# Exploring substitutions in a minibinder against a Halostella DUF7344 protein

The target is a DUF7344 domain-containing protein from Halostella, possibly just one domain of it.

Target sequence: MSQSTHAAEETGPETLTEDERHRLLSAPQRRFALDALADRTVPLGVEELAAAVAAPPDSGTADGRTVRRTATALHHNHLPAMDDAGVIDYDAEANAIESCNVCPAALLD

Starting minibinder sequence: DLWDRFERIATRIMRFIKLSKPYVTEESVETLGSMLKELREVVEAAGGDEDMLSILNHYVRQYEVFKRLAAQ

Structure prediction before any mutation:
Amino acid sequence: MSQSTHAAEETGPETLTEDERHRLLSAPQRRFALDALADRTVPLGVEELAAAVAAPPDSGTADGRTVRRTATALHHNHLPAMDDAGVIDYDAEANAIESCNVCPAALLD
Amino acid sequence: DLWDRFERIATRIMRFIKLSKPYVTEESVETLGSMLKELREVVEAAGGDEDMLSILNHYVRQYEVFKRLAAQ
Repeated sequence: MSQSTHAAEETGPETLTEDERHRLLSAPQRRFALDALADRTVPLGVEELAAAVAAPPDSGTADGRTVRRTATALHHNHLPAMDDAGVIDYDAEANAIESCNVCPAALLD
Repeated sequence: DLWDRFERIATRIMRFIKLSKPYVTEESVETLGSMLKELREVVEAAGGDEDMLSILNHYVRQYEVFKRLAAQ
């Protein structure tokens, strides 16, 4: 009984239109967010994700203002867009990503 | 701080959209439009900051959805 109803909900990359996938991946911050999610467990706070996204790979840490701007963009734009596409479940009241519904690495390929 | 003001207005907009989505009305469209005008004024005061514009444009698209839903 358990899994037949998931055909519509297990809508991985193949259920996104090609245009939708390209639009999601066109934003560098969304690509960086997906990469960071691949290495982390959910639930994950927006501020922790923002720190990972804002820090260039070679620099180690981003300054606090950059992290704040990144968190704001994730909260208002990028995470809702990813949630609307079915990639994540984002709880905006909790400022947390509750689940990741597709493999981030597969989406980035 | 313009960024602080931007964040406060944007947070009000997000909450308003979430609460309104199940039952969009002409009144909710008008209210959202007023909030967007306020947000746009902050973006203009900040000189068209790219991060602010990105978020503003996202909410403008949501506003267009609200208008379509209310017109049904």

All structures and outcomes here are computed predictions, and none has been tested experimentally.

## Trp3Tyr/Ser54Gly

What happens when the binder takes smaller side chains in helices 1 and 3, through Trp3Tyr/Ser54Gly? The candidate outperforms the starting design in silico by a large margin and becomes the running best.

Tyr3 keeps tryptophan's contacts with target Arg69 and Thr72 but lets go of Arg68. Ser54 hydrogen-bonded to target Asn77, which Gly54 only grazes. Elsewhere, binder Asp51 comes to rest against target Ala73, while binder Asp1 loses its salt bridge to target Arg68 and binder His58 its hydrogen bond to the backbone of target His76. Smaller residues may let the helices settle more comfortably, but neither substitution can be credited alone.

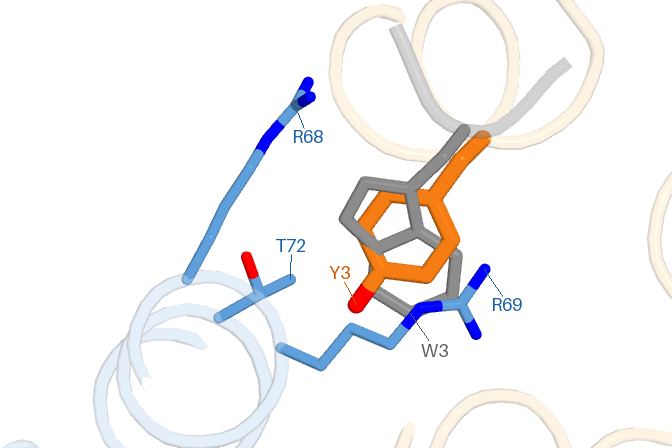
Trp3Tyr beside target Arg68, Arg69 and Thr72, with the old side chain in gray, the new one in orange and target residues in blue. In every panel, a dashed line is a polar contact in that particular model; a bond that most other predictions lack is treated as absent in the text.

## Tyr59Phe

Does it matter if Tyr59Phe removes a hydroxyl from binder helix 3? The substitution is predicted to be strongly deleterious. Tyr59 both lies against target His76 and hydrogen-bonds to it, whereas the phenylalanine candidate cannot be placed reliably on the target. Since only the hydroxyl differs, that hydrogen bond probably helps anchor the interface.

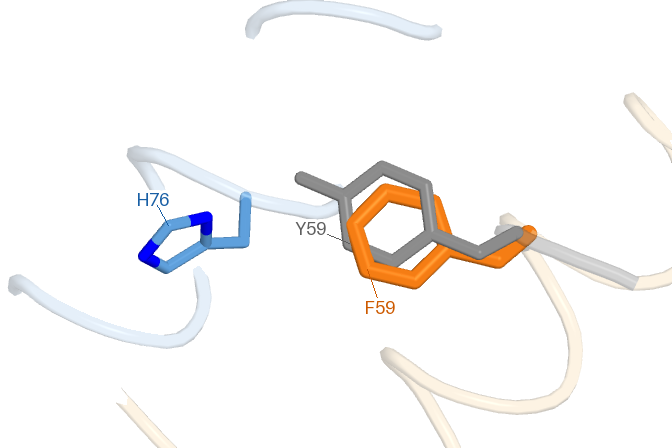
Tyr59Phe beside target His76.

## Gly54Met

How does the binder respond to Gly54Met in helix 3? This is computed to be highly unfavorable. Gly54 just brushes target Asn77, and with methionine there, no dependable binding arrangement emerges. Methionine generally suits a helix better than glycine does, so the likelier trouble is a lack of room against the target.

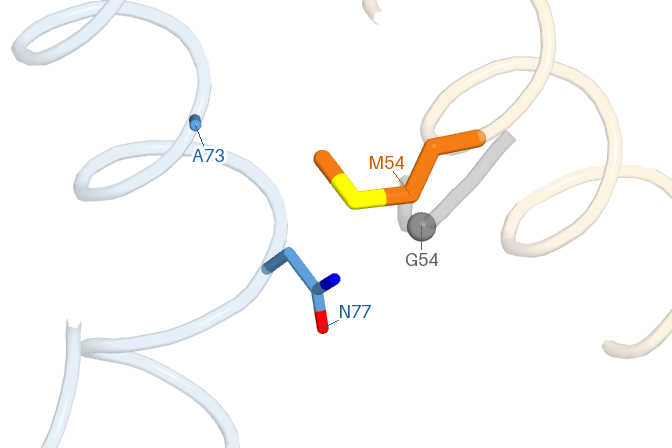
Gly54Met near target Ala73 and Asn77.

## Gly54Lys

And what of a charged side chain at the same position, Gly54Lys? It underperforms the running best in silico, though less severely than methionine. Lys54 gives up glycine's light touch on target Asn77 and finds no lasting partner. Binder Tyr3 gains a contact with target Arg68 and a hydrogen bond to Thr72, and binder His58 regains its bond to the target His76 backbone, but binder Asp51 leaves target Ala73. Both long side chains may hinder a close approach, so the running best retains Gly54.

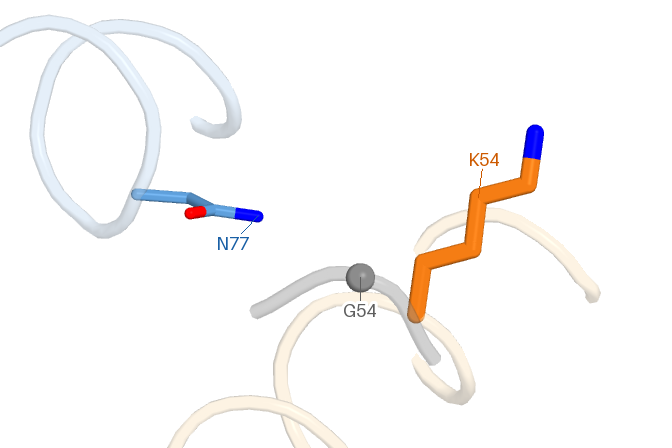
Gly54Lys near target Asn77.

## Glu7Asp/Tyr59His

What follows from Glu7Asp/Tyr59His, which shortens an acid in helix 1 and swaps a ring in helix 3? The pair is predicted to be severely deleterious. Binder Glu7 had a salt bridge with target Arg68 and lay against Thr72, hydrogen-bonding to it, while binder Tyr59 engaged target His76. The candidate's placement is too uncertain to assign new contacts. Either shorter side chain might fall short of its partners, and the phenylalanine result suggests that losing Tyr59 could be enough.

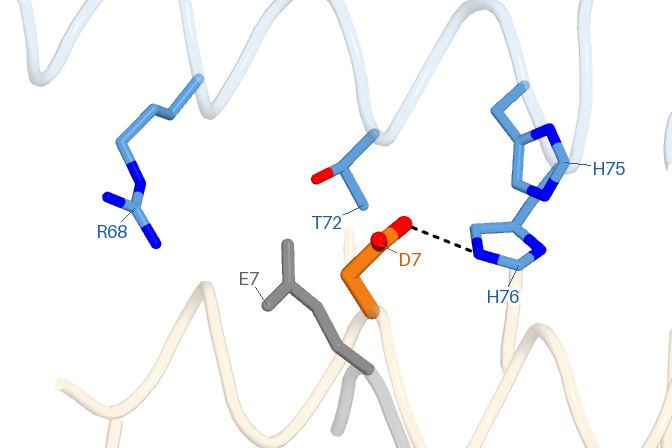
Glu7Asp with target Arg68, Thr72, His75 and His76.

## Tyr3Gln

What does Tyr3Gln do by replacing an aromatic ring in helix 1 with an amide? It is predicted to be neutral, and Tyr3 stays. Gln3 leans on target Arg68 instead of Arg69 and Thr72, while binder Phe6 picks up a contact with target Thr72. That neighboring ring may make up for the one removed.

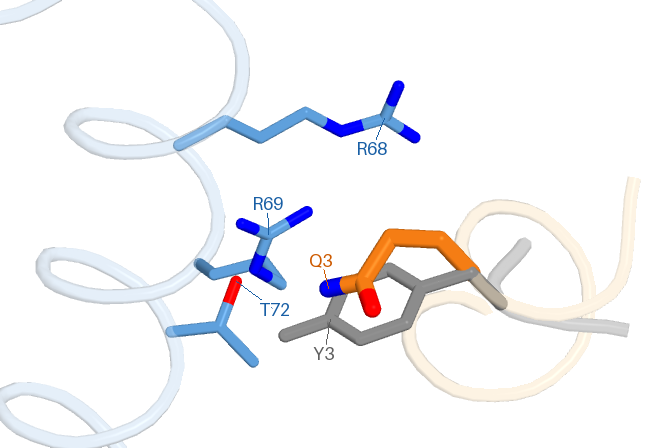
Tyr3Gln beside target Arg68, Arg69 and Thr72.

## Asp51Glu

How does lengthening an acid in helix 3 by one carbon, Asp51Glu, turn out? It is computed to be unfavorable and is not kept. Binder Asp51 sits against target Ala73, and Glu51 trades that contact for a hydrogen bond to target Gln29 and a salt bridge with Arg69. Exposed polar pairs compete with water and restrict flexible side chains, so they may be worth less than the snug fit of the shorter residue.

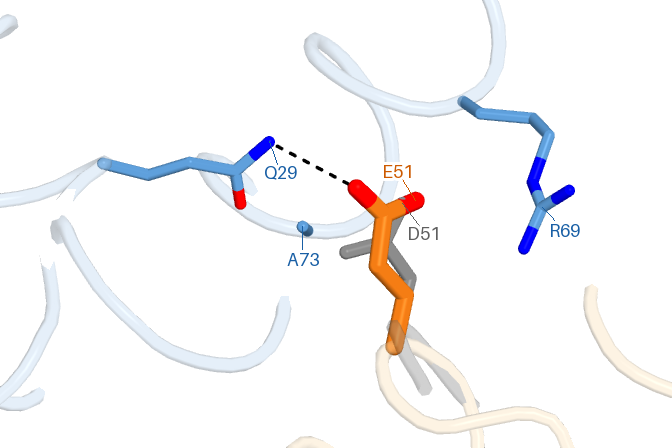
Asp51Glu among target Gln29, Arg69 and Ala73.

## His58Arg

What is the effect of His58Arg, farther along helix 3? The candidate outperforms the running best in silico and takes its place. His58 rested on target Asn77. Arg58 keeps that contact, extends along target Pro80 and forms a salt bridge with Asp84, although binder Asp49 loses its salt bridge to target Arg69. Arginine appears well matched here, with a hydrocarbon stem to cover the proline and a positive tip to meet the acid.

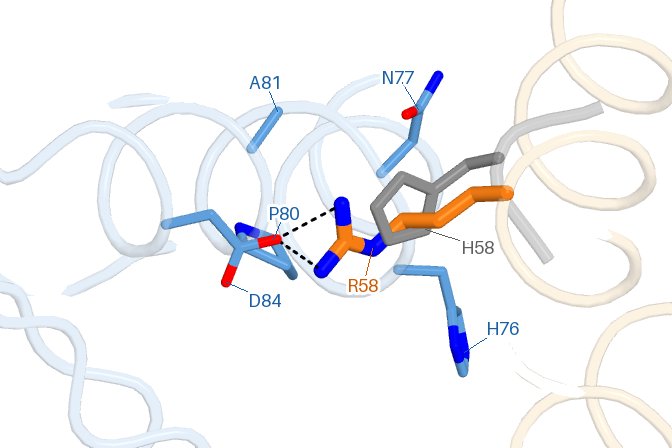
His58Arg with target His76, Asn77, Pro80, Ala81 and Asp84.

## Met14Phe/Asp51Gln

With Arg58 in place, how does Met14Phe/Asp51Gln fare? The combination is predicted to be deleterious. In binder helix 1, Met14 nestles against target His75, His76 and Ala92, but Phe14 touches only Ala92. Binder Gln51 preserves aspartate's contact with target Ala73 and adds a hydrogen bond to Gln29. A rigid ring may follow the histidines less well than flexible methionine, though the glutamine could also contribute.

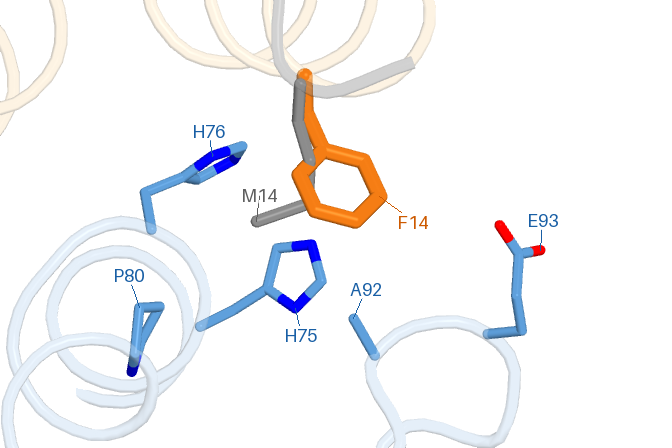
Met14Phe with target His75, His76, Pro80, Ala92 and Glu93.

## Val60Thr

Does adding a hydroxyl to helix 3 through Val60Thr make a difference? It is computed to be neutral, so Val60 remains. Neither residue holds a persistent contact with the target, and their similar branched shapes probably make the exchange easy to accommodate.

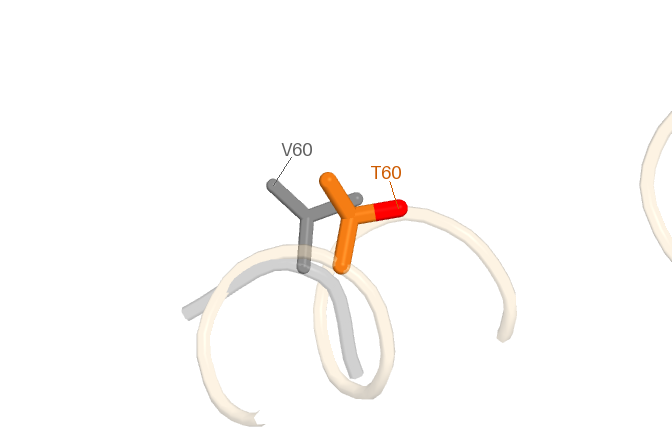
Val60Thr, with no target residue close enough to be drawn.

## Met14Phe/Tyr23Gly

What if the phenylalanine is paired with a loop substitution, as Met14Phe/Tyr23Gly? This candidate underperforms the running best in silico. Binder Phe14 again keeps target Ala92 while losing His75 and His76. Binder position 23 makes no regular target contact as either residue, and binder Asp49 recovers its salt bridge with target Arg69. The repeated loss of histidine contacts casts suspicion on Phe14, but it is never tested alone, and glycine could also loosen the loop.

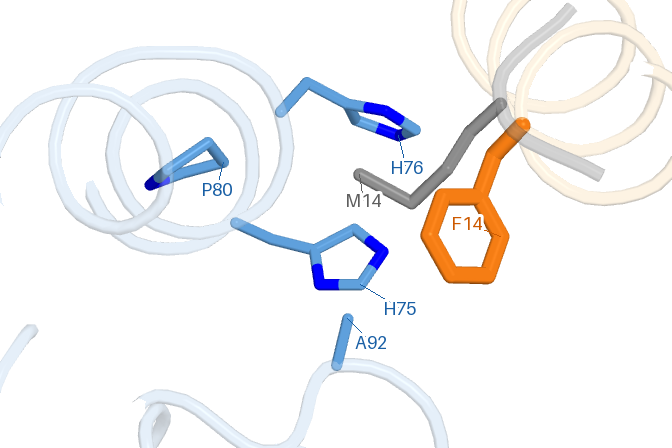
Met14Phe with target His75, His76, Pro80 and Ala92.

## Lys21Arg

What comes of exchanging one basic residue for another in helix 1, Lys21Arg? The prediction is neutral, and the substitution is not adopted. Neither side chain engages the target consistently, so arginine's extra hydrogen-bonding capacity seems to go unused at the interface.

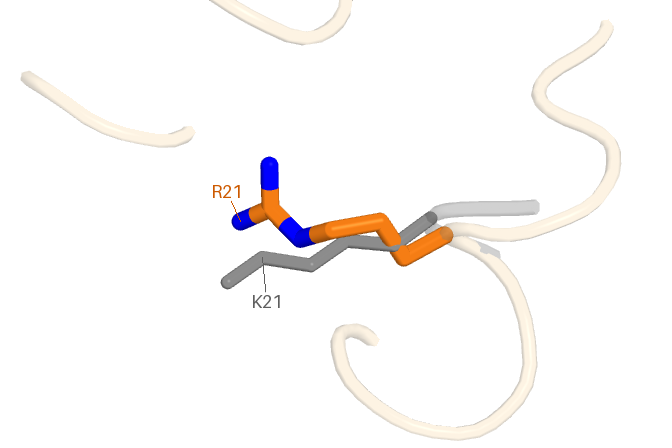
Lys21Arg, with no target residue near enough to show.

## Tyr3Asp/Ile55Lys

How do two new charges, from Tyr3Asp/Ile55Lys, affect the binder? They are computed to be very unfavorable. Binder Tyr3 lay against target Arg69 and Thr72, and Ile55 in helix 3 fitted among target Thr72, Ala73 and His76. The candidate has no trustworthy docked position. Burying lysine's charge in that uncharged patch is a plausible cause, although its effect cannot be separated from that of Asp3.

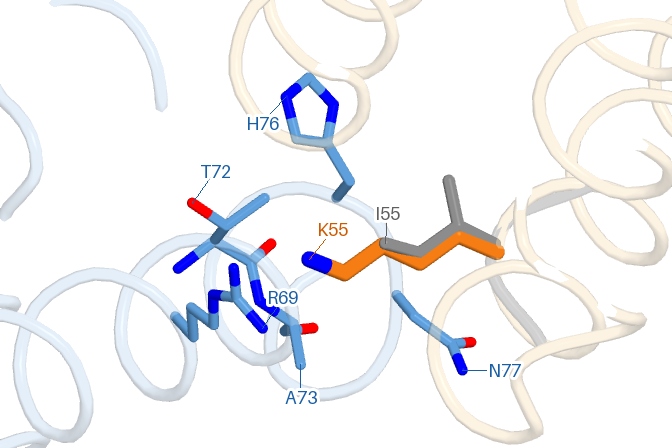
Ile55Lys, overlaid on the earlier design's pose, with target Arg69, Thr72, Ala73, His76 and Asn77.

## Glu41Asp

Does Glu41Asp, in binder helix 2, shift anything? It performs about as well as the running best in silico, and Glu41 stays. Neither acid has a stable partner on the target, and the charge is conserved, which probably explains the indifference.

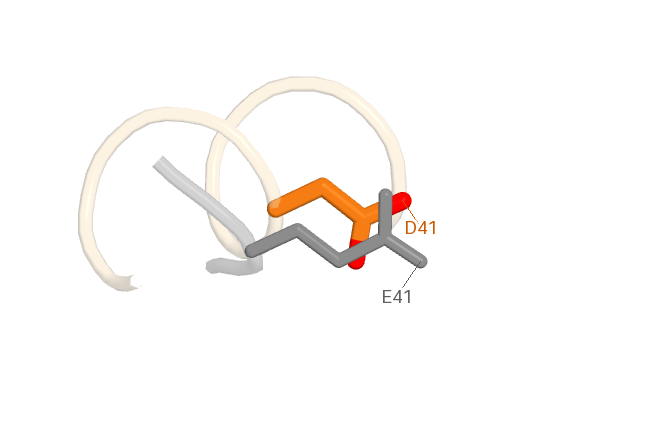
Glu41Asp, with no target residue within drawing range.

## Glu7Arg

What happens when Glu7Arg reverses a charge in helix 1? The reversal is predicted to be neutral and is not carried forward. In the current running best, Glu7 touches and hydrogen-bonds to target Thr72, without its earlier salt bridge to Arg68. Arg7 keeps the touch but not the bond. Neither the negative charge nor that hydrogen bond therefore seems essential.

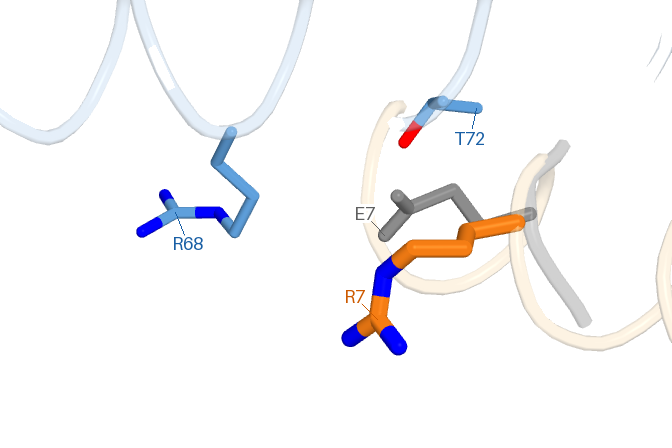
Glu7Arg beside target Arg68 and Thr72.

## Glu7Trp

How does an aromatic residue at that position, Glu7Trp, compare? It underperforms the running best in silico by a wide margin. Trp7 still lies against target Thr72, as binder Phe6 now does too, but glutamate's hydrogen bond is gone. Arginine lost the same bond harmlessly, so the contacts alone do not explain the drop. A broad, rigid ring may fit poorly where flexible side chains can adjust.

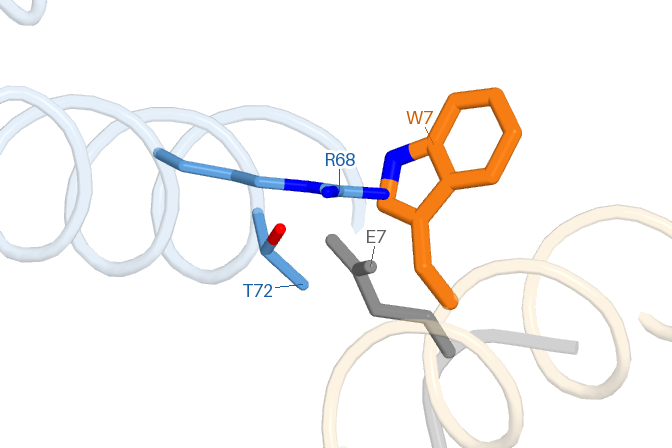
Glu7Trp beside target Arg68 and Thr72.

## Tyr3Trp/Lys18Val

What results from Tyr3Trp/Lys18Val, two substitutions in helix 1? Together they are computed to be neutral, leaving the running best unchanged. Binder Trp3 covers target Arg69 and Thr72 just as tyrosine does. Binder Val18 gives up lysine's salt bridge with target Glu93 and makes no lasting replacement, and binder Glu7 loses its hydrogen bond to target Thr72. These polar links look dispensable, unless the two substitutions offset each other.

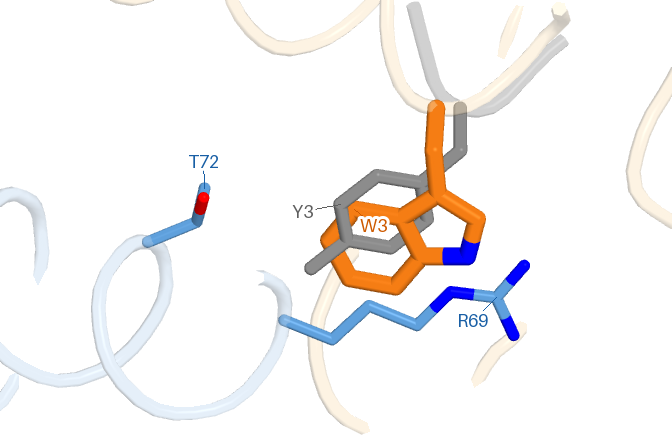
Tyr3Trp beside target Arg69 and Thr72.

## Tyr3Ser/Ile55Tyr

What about shrinking one side chain and enlarging another, with Tyr3Ser/Ile55Tyr? The pair is predicted to be strongly deleterious and is set aside. No convincing complex is modelled, so nothing can be said of what replaces binder Tyr3 on target Arg69 and Thr72, or binder Ile55 on target Thr72, Ala73 and His76. Tyrosine may be too large for isoleucine's niche, but serine's small size could matter as well.

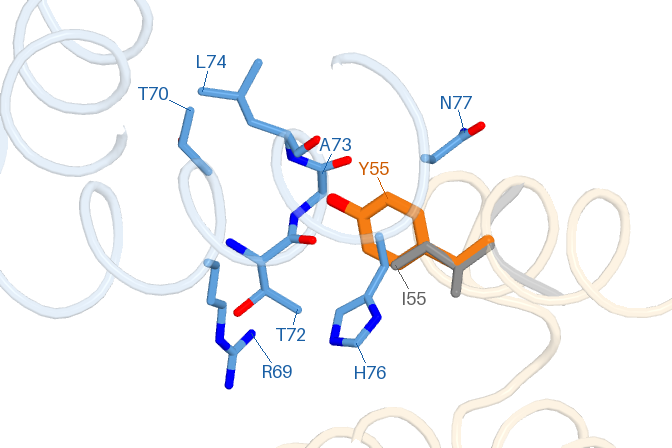
Ile55Tyr, overlaid on the earlier design's pose, with target residues including Thr72, Ala73, His76 and Asn77.

## The resulting design and what the target wants

The best design overall carries Trp3Tyr/Ser54Gly/His58Arg. It far outperforms the starting design in silico, and its interface is predicted with confidence.

Its sequence is: DLYDRFERIATRIMRFIKLSKPYVTEESVETLGSMLKELREVVEAAGGDEDMLGILNRYVRQYEVFKRLAAQ

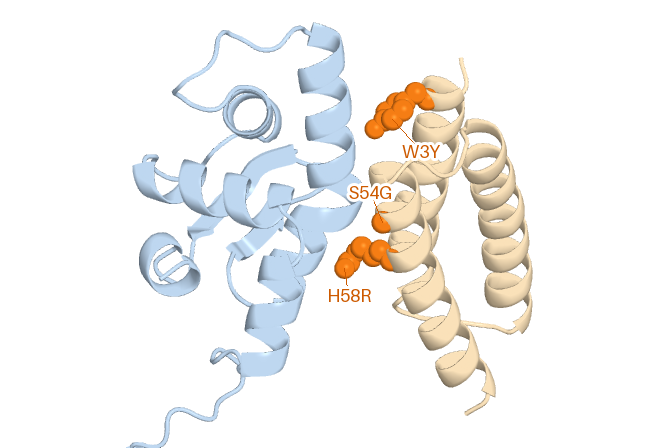
The whole final complex, with the target in pale blue, the binder in pale orange and side chains that differ from the start as orange spheres.

The predictions favor a binder whose helices 1 and 3 fit closely around target Thr72, Ala73 and His76. Binder Tyr59 has the clearest support, offering a ring and a hydroxyl to target His76, which binder Ala10 also touches. Compact, hydrophobic Ile55 and flexible Met14 seem worth preserving, although their replacements are only tested in pairs. Beside this core, the predictions favor glycine at binder position 54, a short aspartate at 51 against target Ala73, and arginine at 58 reaching across target Pro80 to Asp84.

There is more freedom at binder position 3, which accepts tyrosine, glutamine and apparently tryptophan, and at 7, which accepts glutamate or arginine. The salt bridge from binder Lys18 to target Glu93 appears optional, and conservative substitutions at binder positions 21, 41 and 60 make little difference.

The predictions argue against removing the Tyr59 hydroxyl, putting long side chains at 54, lengthening the acid at 51 or placing tryptophan at 7. More tentatively, they disfavor phenylalanine at 14 and charge or bulk at 55. Across these candidates, a close fit appears to matter more than extra polar contacts.